Editing a nanobody against an MXAN-0049 immunity protein

The target is an Immunity MXAN-0049 protein domain-containing protein from Eubacteriales, or possibly one domain of it: MKYYKLIYDYENDDDFIGSLAKETFGVDQYDVTKGELVKGWNDNISFIYNPDEGNVYSDYLSNNYGWFTVSKKFQQEMKEVVQNSVQYLPIKIINSKNNGEELNYKVANVITVIDALDLDNSVYDIFELDDEKIFSVEKYALKKNIVDGYNIFKLKDDTIPIFVSEKFKNIIDNSKMTGFRFLEVRVV

The starting binder is a nanobody, numbered sequentially along its chain: QVQLQESGGGLVQPGGSLRLSCAASGFKISYFYMYWVRQAPEKGLEWVSTISPDGVNTYYKDSVKGRFTVSRDNAKNTLYLQMNSLKPEDAAQYYCAASNFPTPHYFEYRGQGTQVTVSS

Here is the predicted structure of the unmutated complex.
Amino acid sequence: MKYYKLIYDYENDDDFIGSLAKETFGVDQYDVTKGELVKGWNDNISFIYNPDEGNVYSDYLSNNYGWFTVSKKFQQEMKEVVQNSVQYLPIKIINSKNNGEELNYKVANVITVIDALDLDNSVYDIFELDDEKIFSVEKYALKKNIVDGYNIFKLKDDTIPIFVSEKFKNIIDNSKMTGFRFLEVRVV
Amino acid sequence: QVQLQESGGGLVQPGGSLRLSCAASGFKISYFYMYWVRQAPEKGLEWVSTISPDGVNTYYKDSVKGRFTVSRDNAKNTLYLQMNSLKPEDAAQYYCAASNFPTPHYFEYRGQGTQVTVSS
């Protein structure tokens, strides 16, 4: 089965809404990227957009926090394939011109974390920050025997990127959901 | 097609100045923290500077503070690095990079680089 890194489709987003964090009640950008269940979420957390810069809602909604923010259609259509791997966190999307609120979007916090990164078969850079060396993976290779049976997950020790199965991708494509881009990764 | 294209490198004497540009196409840099990183021969990638999406916050490696200035023009979709008082140790391939995150563990996009050479 093929596997993919999931990202927002920055290349085909000219009309799509791009939102900016407005009020997060102290939730840090990284708190939703750790692969851990978020506790104490405030349902009044809000993002704002300028309709002059984009006015079409996409099913993966772009934002400056890089949070995987998804439409109600995604939430309904993907229920069986995501199962318990996703915690949905309510947000408000505010139109800056009329203060209208869209309430059907949620952050899809991926909480399934697996030890599937094959660093030896990956392409990565060593990044020098002060006196520390940090690995920055450029091209991912995943362990076939670990990813088998998973449809959406994050990697142990590198929890920012989201990875999905071909089954996940086919549902997005067949439902014609917008804003998704899939970059095939090596499975070894 | 998404692309980051650096320019403005070249040969300069110690104490000289260069201005690097990084033009983005296929995406809006206004969503991203933008980075300058560099790589000298036989060394790993070294962080140089970071600028927040709205341009309000800037961060620098200690060795370049007061000499280098990062800026951005979101309307022109372009990142800049003004490099003054250049030293031989600043010679490197300079790359711009983009990330949604303020820590350089993860880059969504990275450019091809532009060479800065400092010789006496």

At the site, the binder's CDR3 loop lies against target Gln29, Tyr30 and Ile160. Aromatic residues from CDR1 and CDR3 gather around target Tyr10, while the framework meets the target strand carrying Asp125 and Phe127. All structures and effects described here are a model's predictions, plausible but untested by experiment. Each mutant is made from and compared with the template, meaning the best design so far.

With Y109N, predicted affinity falls sharply. In the template, CDR3's Tyr109 rests against target Tyr10, whereas the mutant cannot be placed reliably on the target. A short amide is probably a poor substitute for a ring here.

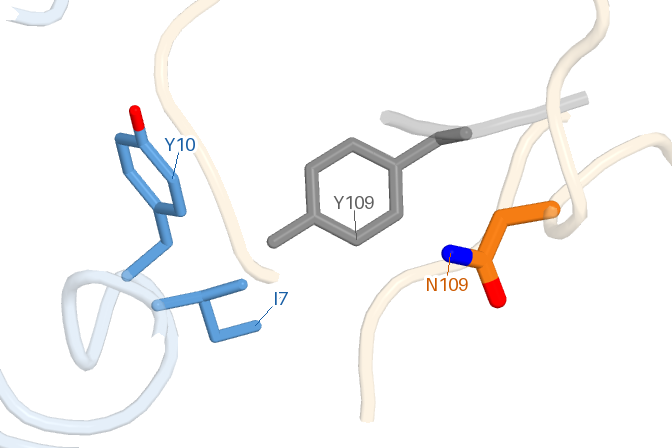
Y109N laid onto the template's pose, with the old side chain gray, the new one orange, and target Ile7 and Tyr10 blue. The close-ups each come from a single predicted structure, whose polar contacts are dashed; the discussion ignores those that don't recur across predictions.

Y31F, in CDR1, is predicted to be neutral. Binder Tyr31 touches target Tyr10 and Gly18, and phenylalanine keeps only Gly18. The hydroxyl seems dispensable, but the template stays as it is.

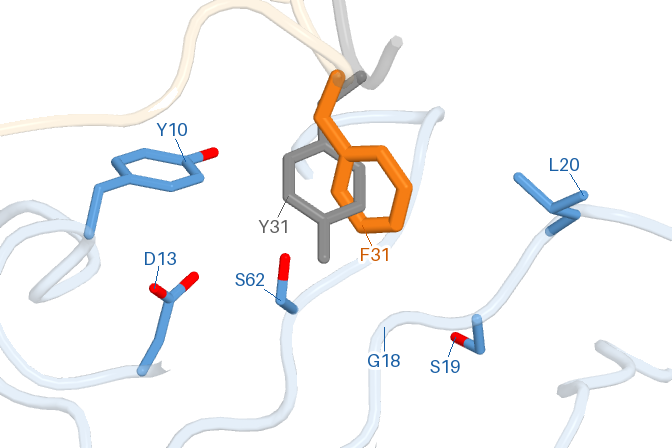
Y31F beside target Tyr10, Asp13 and Gly18.

Y31N + P102G is predicted to impair binding. Binder Asn31 leaves target Tyr10 and Gly18 and merely grazes Ser62 and Asn64. In CDR3, Gly102 trades proline's packing against target Tyr30 for backbone hydrogen bonds to Gln29 and Tyr30. Lost packing or a floppier loop could be responsible.

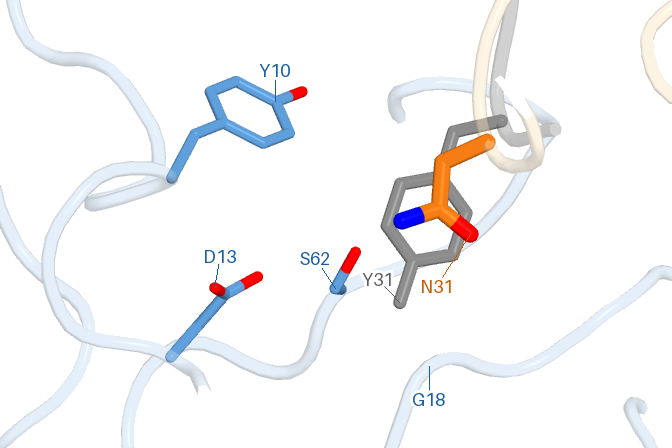
Y31N with target Tyr10, Gly18 and Ser62.

F101N makes the modelled interaction much weaker. CDR3's Phe101 nestles among target Gln29, Tyr30, Thr33 and Ile160, and the mutant has no dependable binding geometry. Asparagine is probably too small and polar to fill this space.

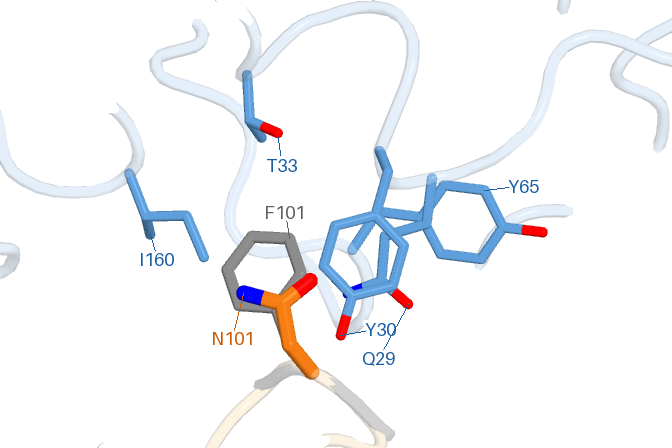
F101N overlaid on the template's pose, among target Gln29, Tyr30, Thr33 and Ile160.

Y106V leaves predicted affinity about level and is not kept. The smaller CDR3 side chain retains target Ile160 but loses Pro161. Elsewhere, binder Gly44 gains a backbone hydrogen bond to target Glu128, which may compensate.

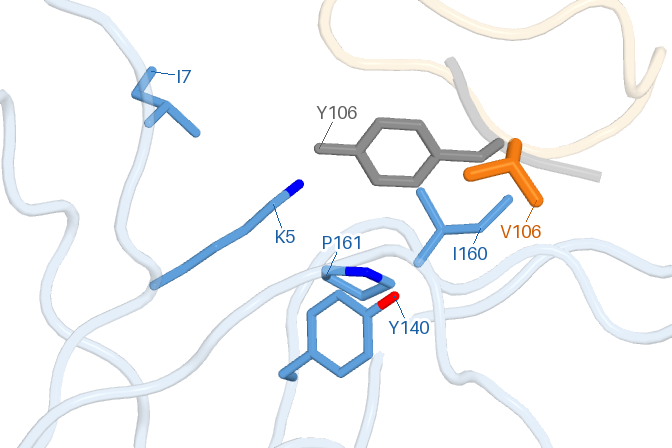
Y106V near target Ile160 and Pro161.

H105S + F107Y is predicted to be beneficial, and both CDR3 edits enter the template. Binder Ser105 keeps histidine's contact with target Ile134 and adds a backbone hydrogen bond to Ser136. Binder Tyr107 gives up packing against target Phe127 and only brushes the area around Asp125 and Ser136, while binder Phe27 loses target Tyr10. The new hydrogen bond may outweigh these losses, though neither edit can be credited alone.

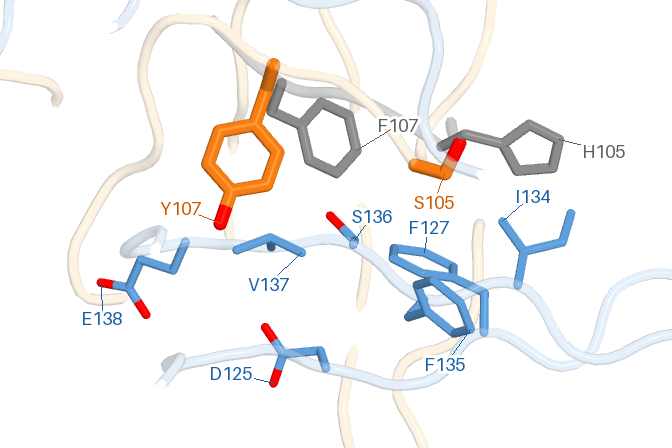
H105S + F107Y with target Asp125, Phe127, Ile134 and Ser136.

Predicted affinity drops steeply with Y31L + Y106F. The template's Tyr31 contacts target Tyr10, and its Tyr106 contacts target Lys5, Ile160 and Pro161. The mutant yields no trustworthy complex, so the cause could be the missing ring at 31, the missing hydroxyl at 106, or both.

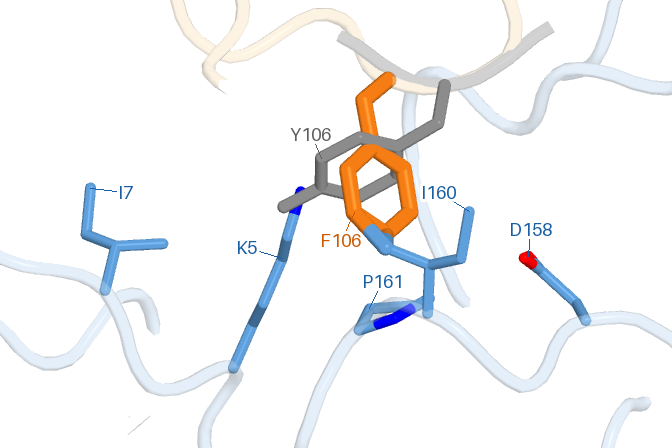
Y106F beside target Lys5, Ile160 and Pro161.

Y106V, now made alongside Ser105 and Tyr107, is predicted to be deleterious. Valine again reaches only target Ile160, and a new hydrogen bond from binder Thr103 to target Tyr30 does not rescue it. In this template the tyrosine also touches target Lys5, so a once neutral edit may now have more to take away.

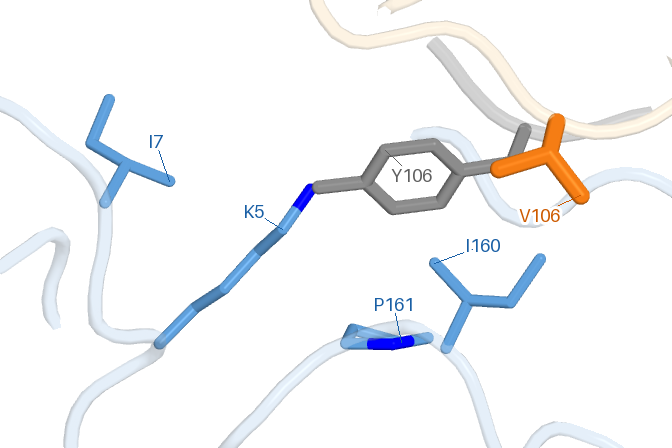
Y106V with target Lys5, Ile7, Ile160 and Pro161.

Y109D is predicted to impair binding severely. The binder again loses a ring that lay against target Tyr10, and again its placement becomes uncertain. Two short polar replacements faring alike suggest that this position needs a broad packing surface.

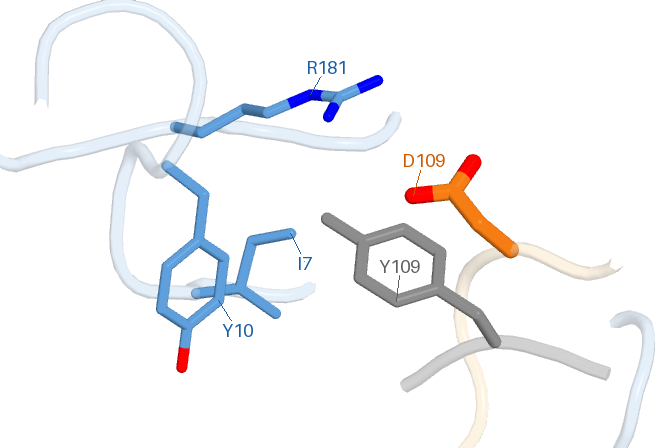
Y109D near target Ile7, Tyr10 and Arg181.

With P104L, predicted affinity rises, and the edit is carried forward. CDR3's Leu104 lies against target Phe127, as proline did, and adds a backbone hydrogen bond to Ser136. Replacing proline frees a backbone NH and relaxes the loop's geometry, which may permit that bond while preserving hydrophobic contact. Elsewhere, binder Phe27 regains target Tyr10 and binder Ser105 loses target Ile134. A backbone bond from binder Leu45 to target Ile126 gives way to one from binder Trp47 to target Glu128.

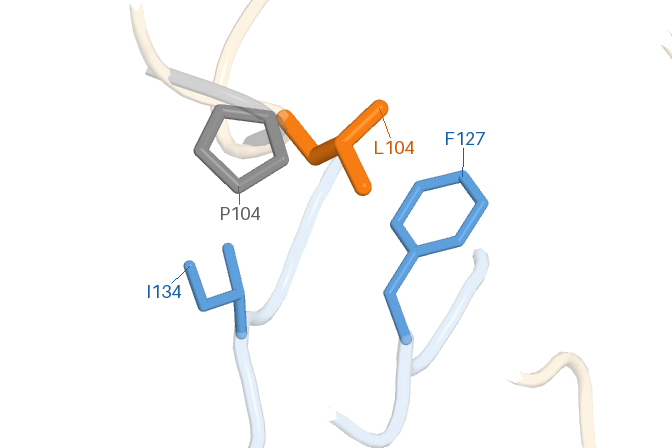
P104L beside target Phe127 and Ile134.

The modelled interaction gets far weaker with F27L + F32Y. Both CDR1 phenylalanines lean on target Tyr10 in the template, and the mutant finds no convincing fit. This aromatic cluster may be sensitive to shape, but the two edits cannot be separated.

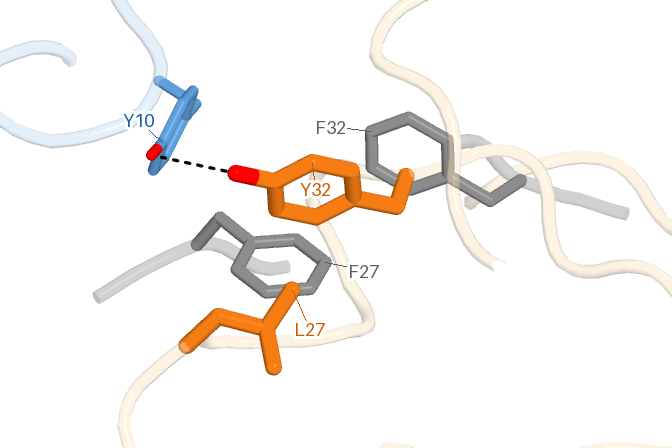
F27L + F32Y around target Tyr10.

F27M + N100Y is predicted to be strongly deleterious. Binder Met27 still reaches target Tyr10. In CDR3, however, Asn100 had a hydrogen bond to target Tyr10, a backbone bond to Gln29 and packing against Gly66, whereas Tyr100 makes only glancing contacts. The ring may be too bulky to settle there, although methionine could share the blame.

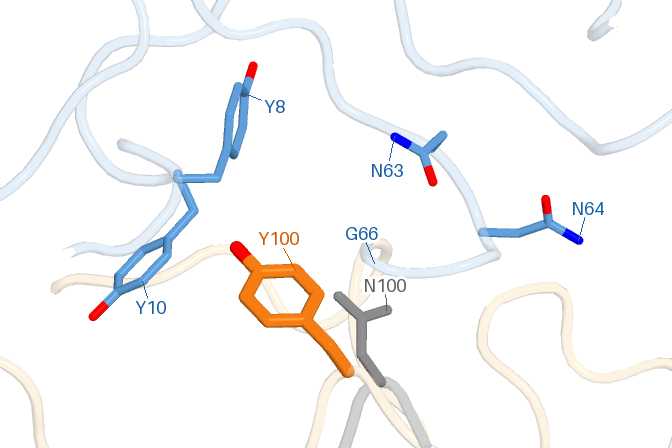
N100Y with target Tyr8, Tyr10, Asn64 and Gly66.

F101Y lowers predicted affinity. Binder Tyr101 keeps the ring's packing partners and adds hydrogen bonds to the backbone of target Tyr65 and Gly66, while binder Arg110 loses its salt bridge to target Glu138. That loss, or the cost of taking a hydroxyl out of water, may exceed what the new bonds return.

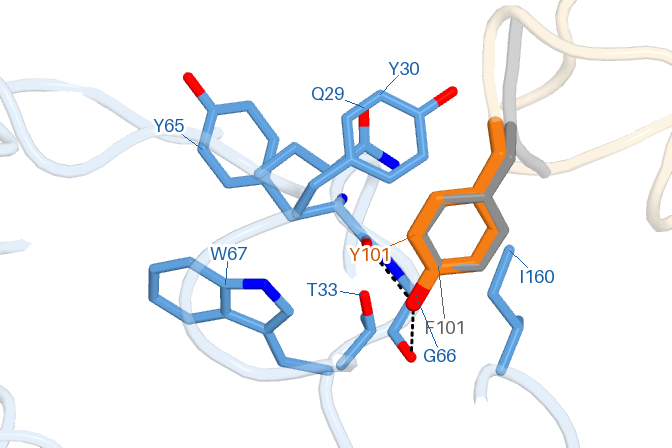
F101Y among target Tyr30, Tyr65, Gly66 and Ile160.

K28Y is predicted to weaken binding greatly. CDR1's Lys28 only skims target Asp13, Asp14 and Glu53, yet the mutant has no reliable bound position. Direct contacts do not explain this, though longer-range attraction between lysine and those acids might.

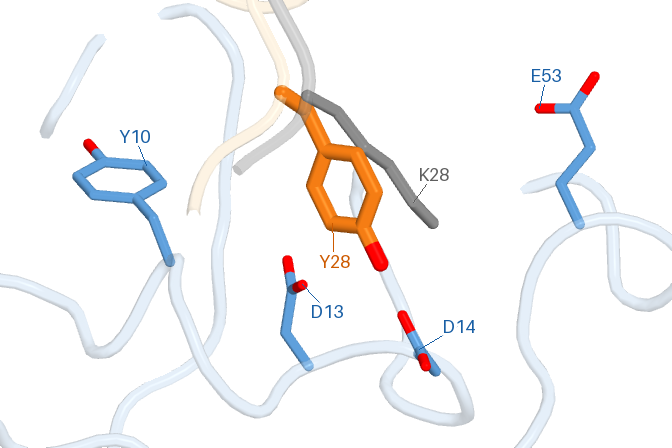
K28Y laid onto the template's pose, near target Asp13, Asp14 and Glu53.

Y31F + P102D is predicted to improve binding, and the pair joins the template. Binder residue 31 leaves target Tyr10 and a hydrogen bond with Asp13 to settle against Gly18, Ser19, Leu20, Asn63 and Asn64. Binder Asp102 replaces proline's packing against target Tyr30 with a backbone hydrogen bond. The ring's broader seat plausibly helps, but Y31F alone was neutral earlier, so the gain may depend on Asp102 or on the edits adopted since.

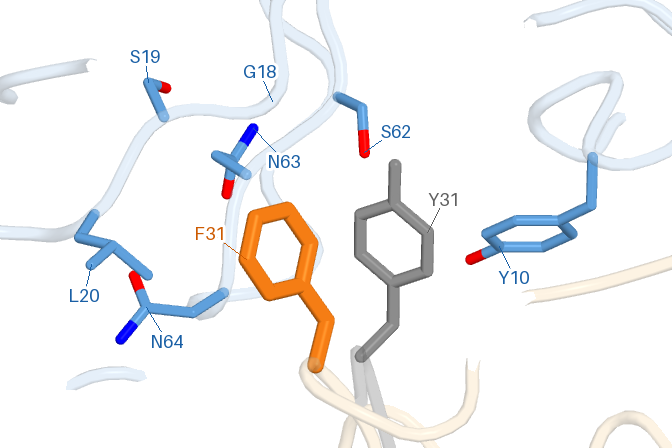
Y31F with target Gly18, Ser19, Leu20, Asn63 and Asn64.

F32P + L104Y brings a large fall in predicted affinity. It replaces binder residues that touch target Tyr10 and Phe127, respectively, and no credible complex emerges. Proline could distort CDR1, or tyrosine could crowd the CDR3 interface.

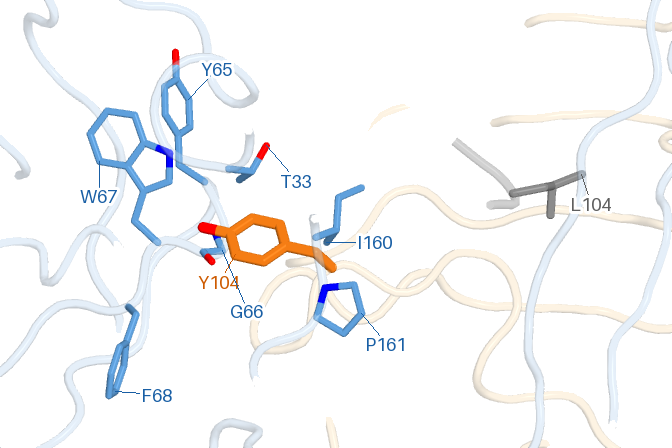
L104Y overlaid on the template's pose, near target Tyr65, Trp67, Phe68 and Ile160.

With N100L, the modelled interaction gets stronger, and the edit is kept. Binder Leu100 gives up the hydrogen bond to target Tyr10 but preserves the backbone bond to Gln29 and the packing against Gly66. Nearby, binder Phe101 loses a contact with target Gly66, while binder Asp102 gains packing and a further hydrogen bond with target Tyr30. Leucine branches much as asparagine does, so it may fit the same space while being easier to bury.

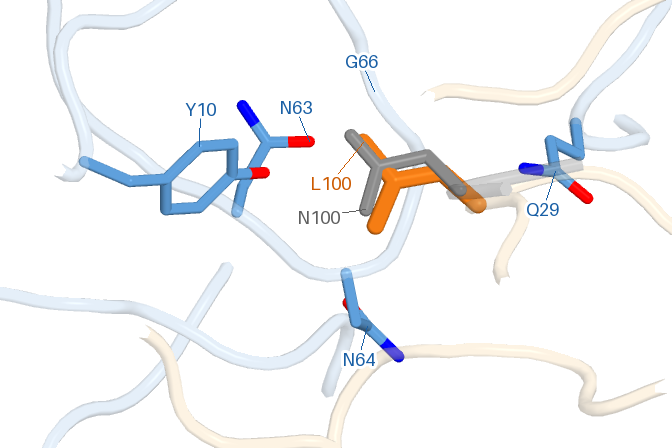
N100L beside target Tyr10, Gln29 and Gly66.

The best design overall carries Y31F + N100L + P102D + P104L + H105S + F107Y, and is predicted to bind far better than the start, with a confidently modelled interface: QVQLQESGGGLVQPGGSLRLSCAASGFKISFFYMYWVRQAPEKGLEWVSTISPDGVNTYYKDSVKGRFTVSRDNAKNTLYLQMNSLKPEDAAQYYCAASLFDTLSYYEYRGQGTQVTVSS

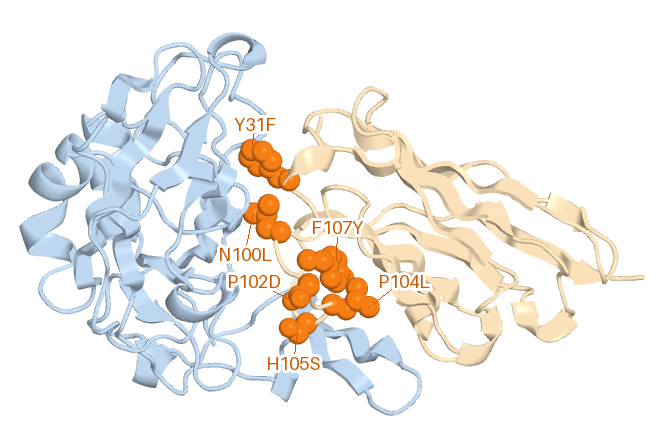
The whole final complex, with the target pale blue, the binder pale orange and the side chains that differ from the start as orange spheres.

The predictions favor a binder that surrounds target Tyr10 with rings at positions 27, 32 and 109, and seats Phe101 among target Gln29, Tyr30, Thr33 and Ile160. In the later templates, they also favor Tyr106 spanning target Lys5, Ile160 and Pro161, and Phe31 beside target Leu20 when paired with Asp102.

In CDR3, the preferred pattern combines medium-sized hydrophobic side chains at 100 and 104 with backbone hydrogen bonds: from binder 100 and 102 to target Gln29 and Tyr30, and from binder 104 and 105 to target Ser136. Ser105 came in with Tyr107, which ends up hydrogen bonded to target Asp125 and resting on Phe127. The unedited framework completes the interface, with Val37, Leu45 and Trp47 along the target's Phe127 strand, and Lys61 and Arg110 forming salt bridges to target Asp130 and Asp125.

The predictions disfavor short polar residues at binder 101 or 109, a hydroxyl on the ring at 101, and tyrosine in place of Lys28. Paired edits also counsel caution about a large ring at 100 or 104 and about disturbing the CDR1 aromatics, though their individual costs remain unresolved.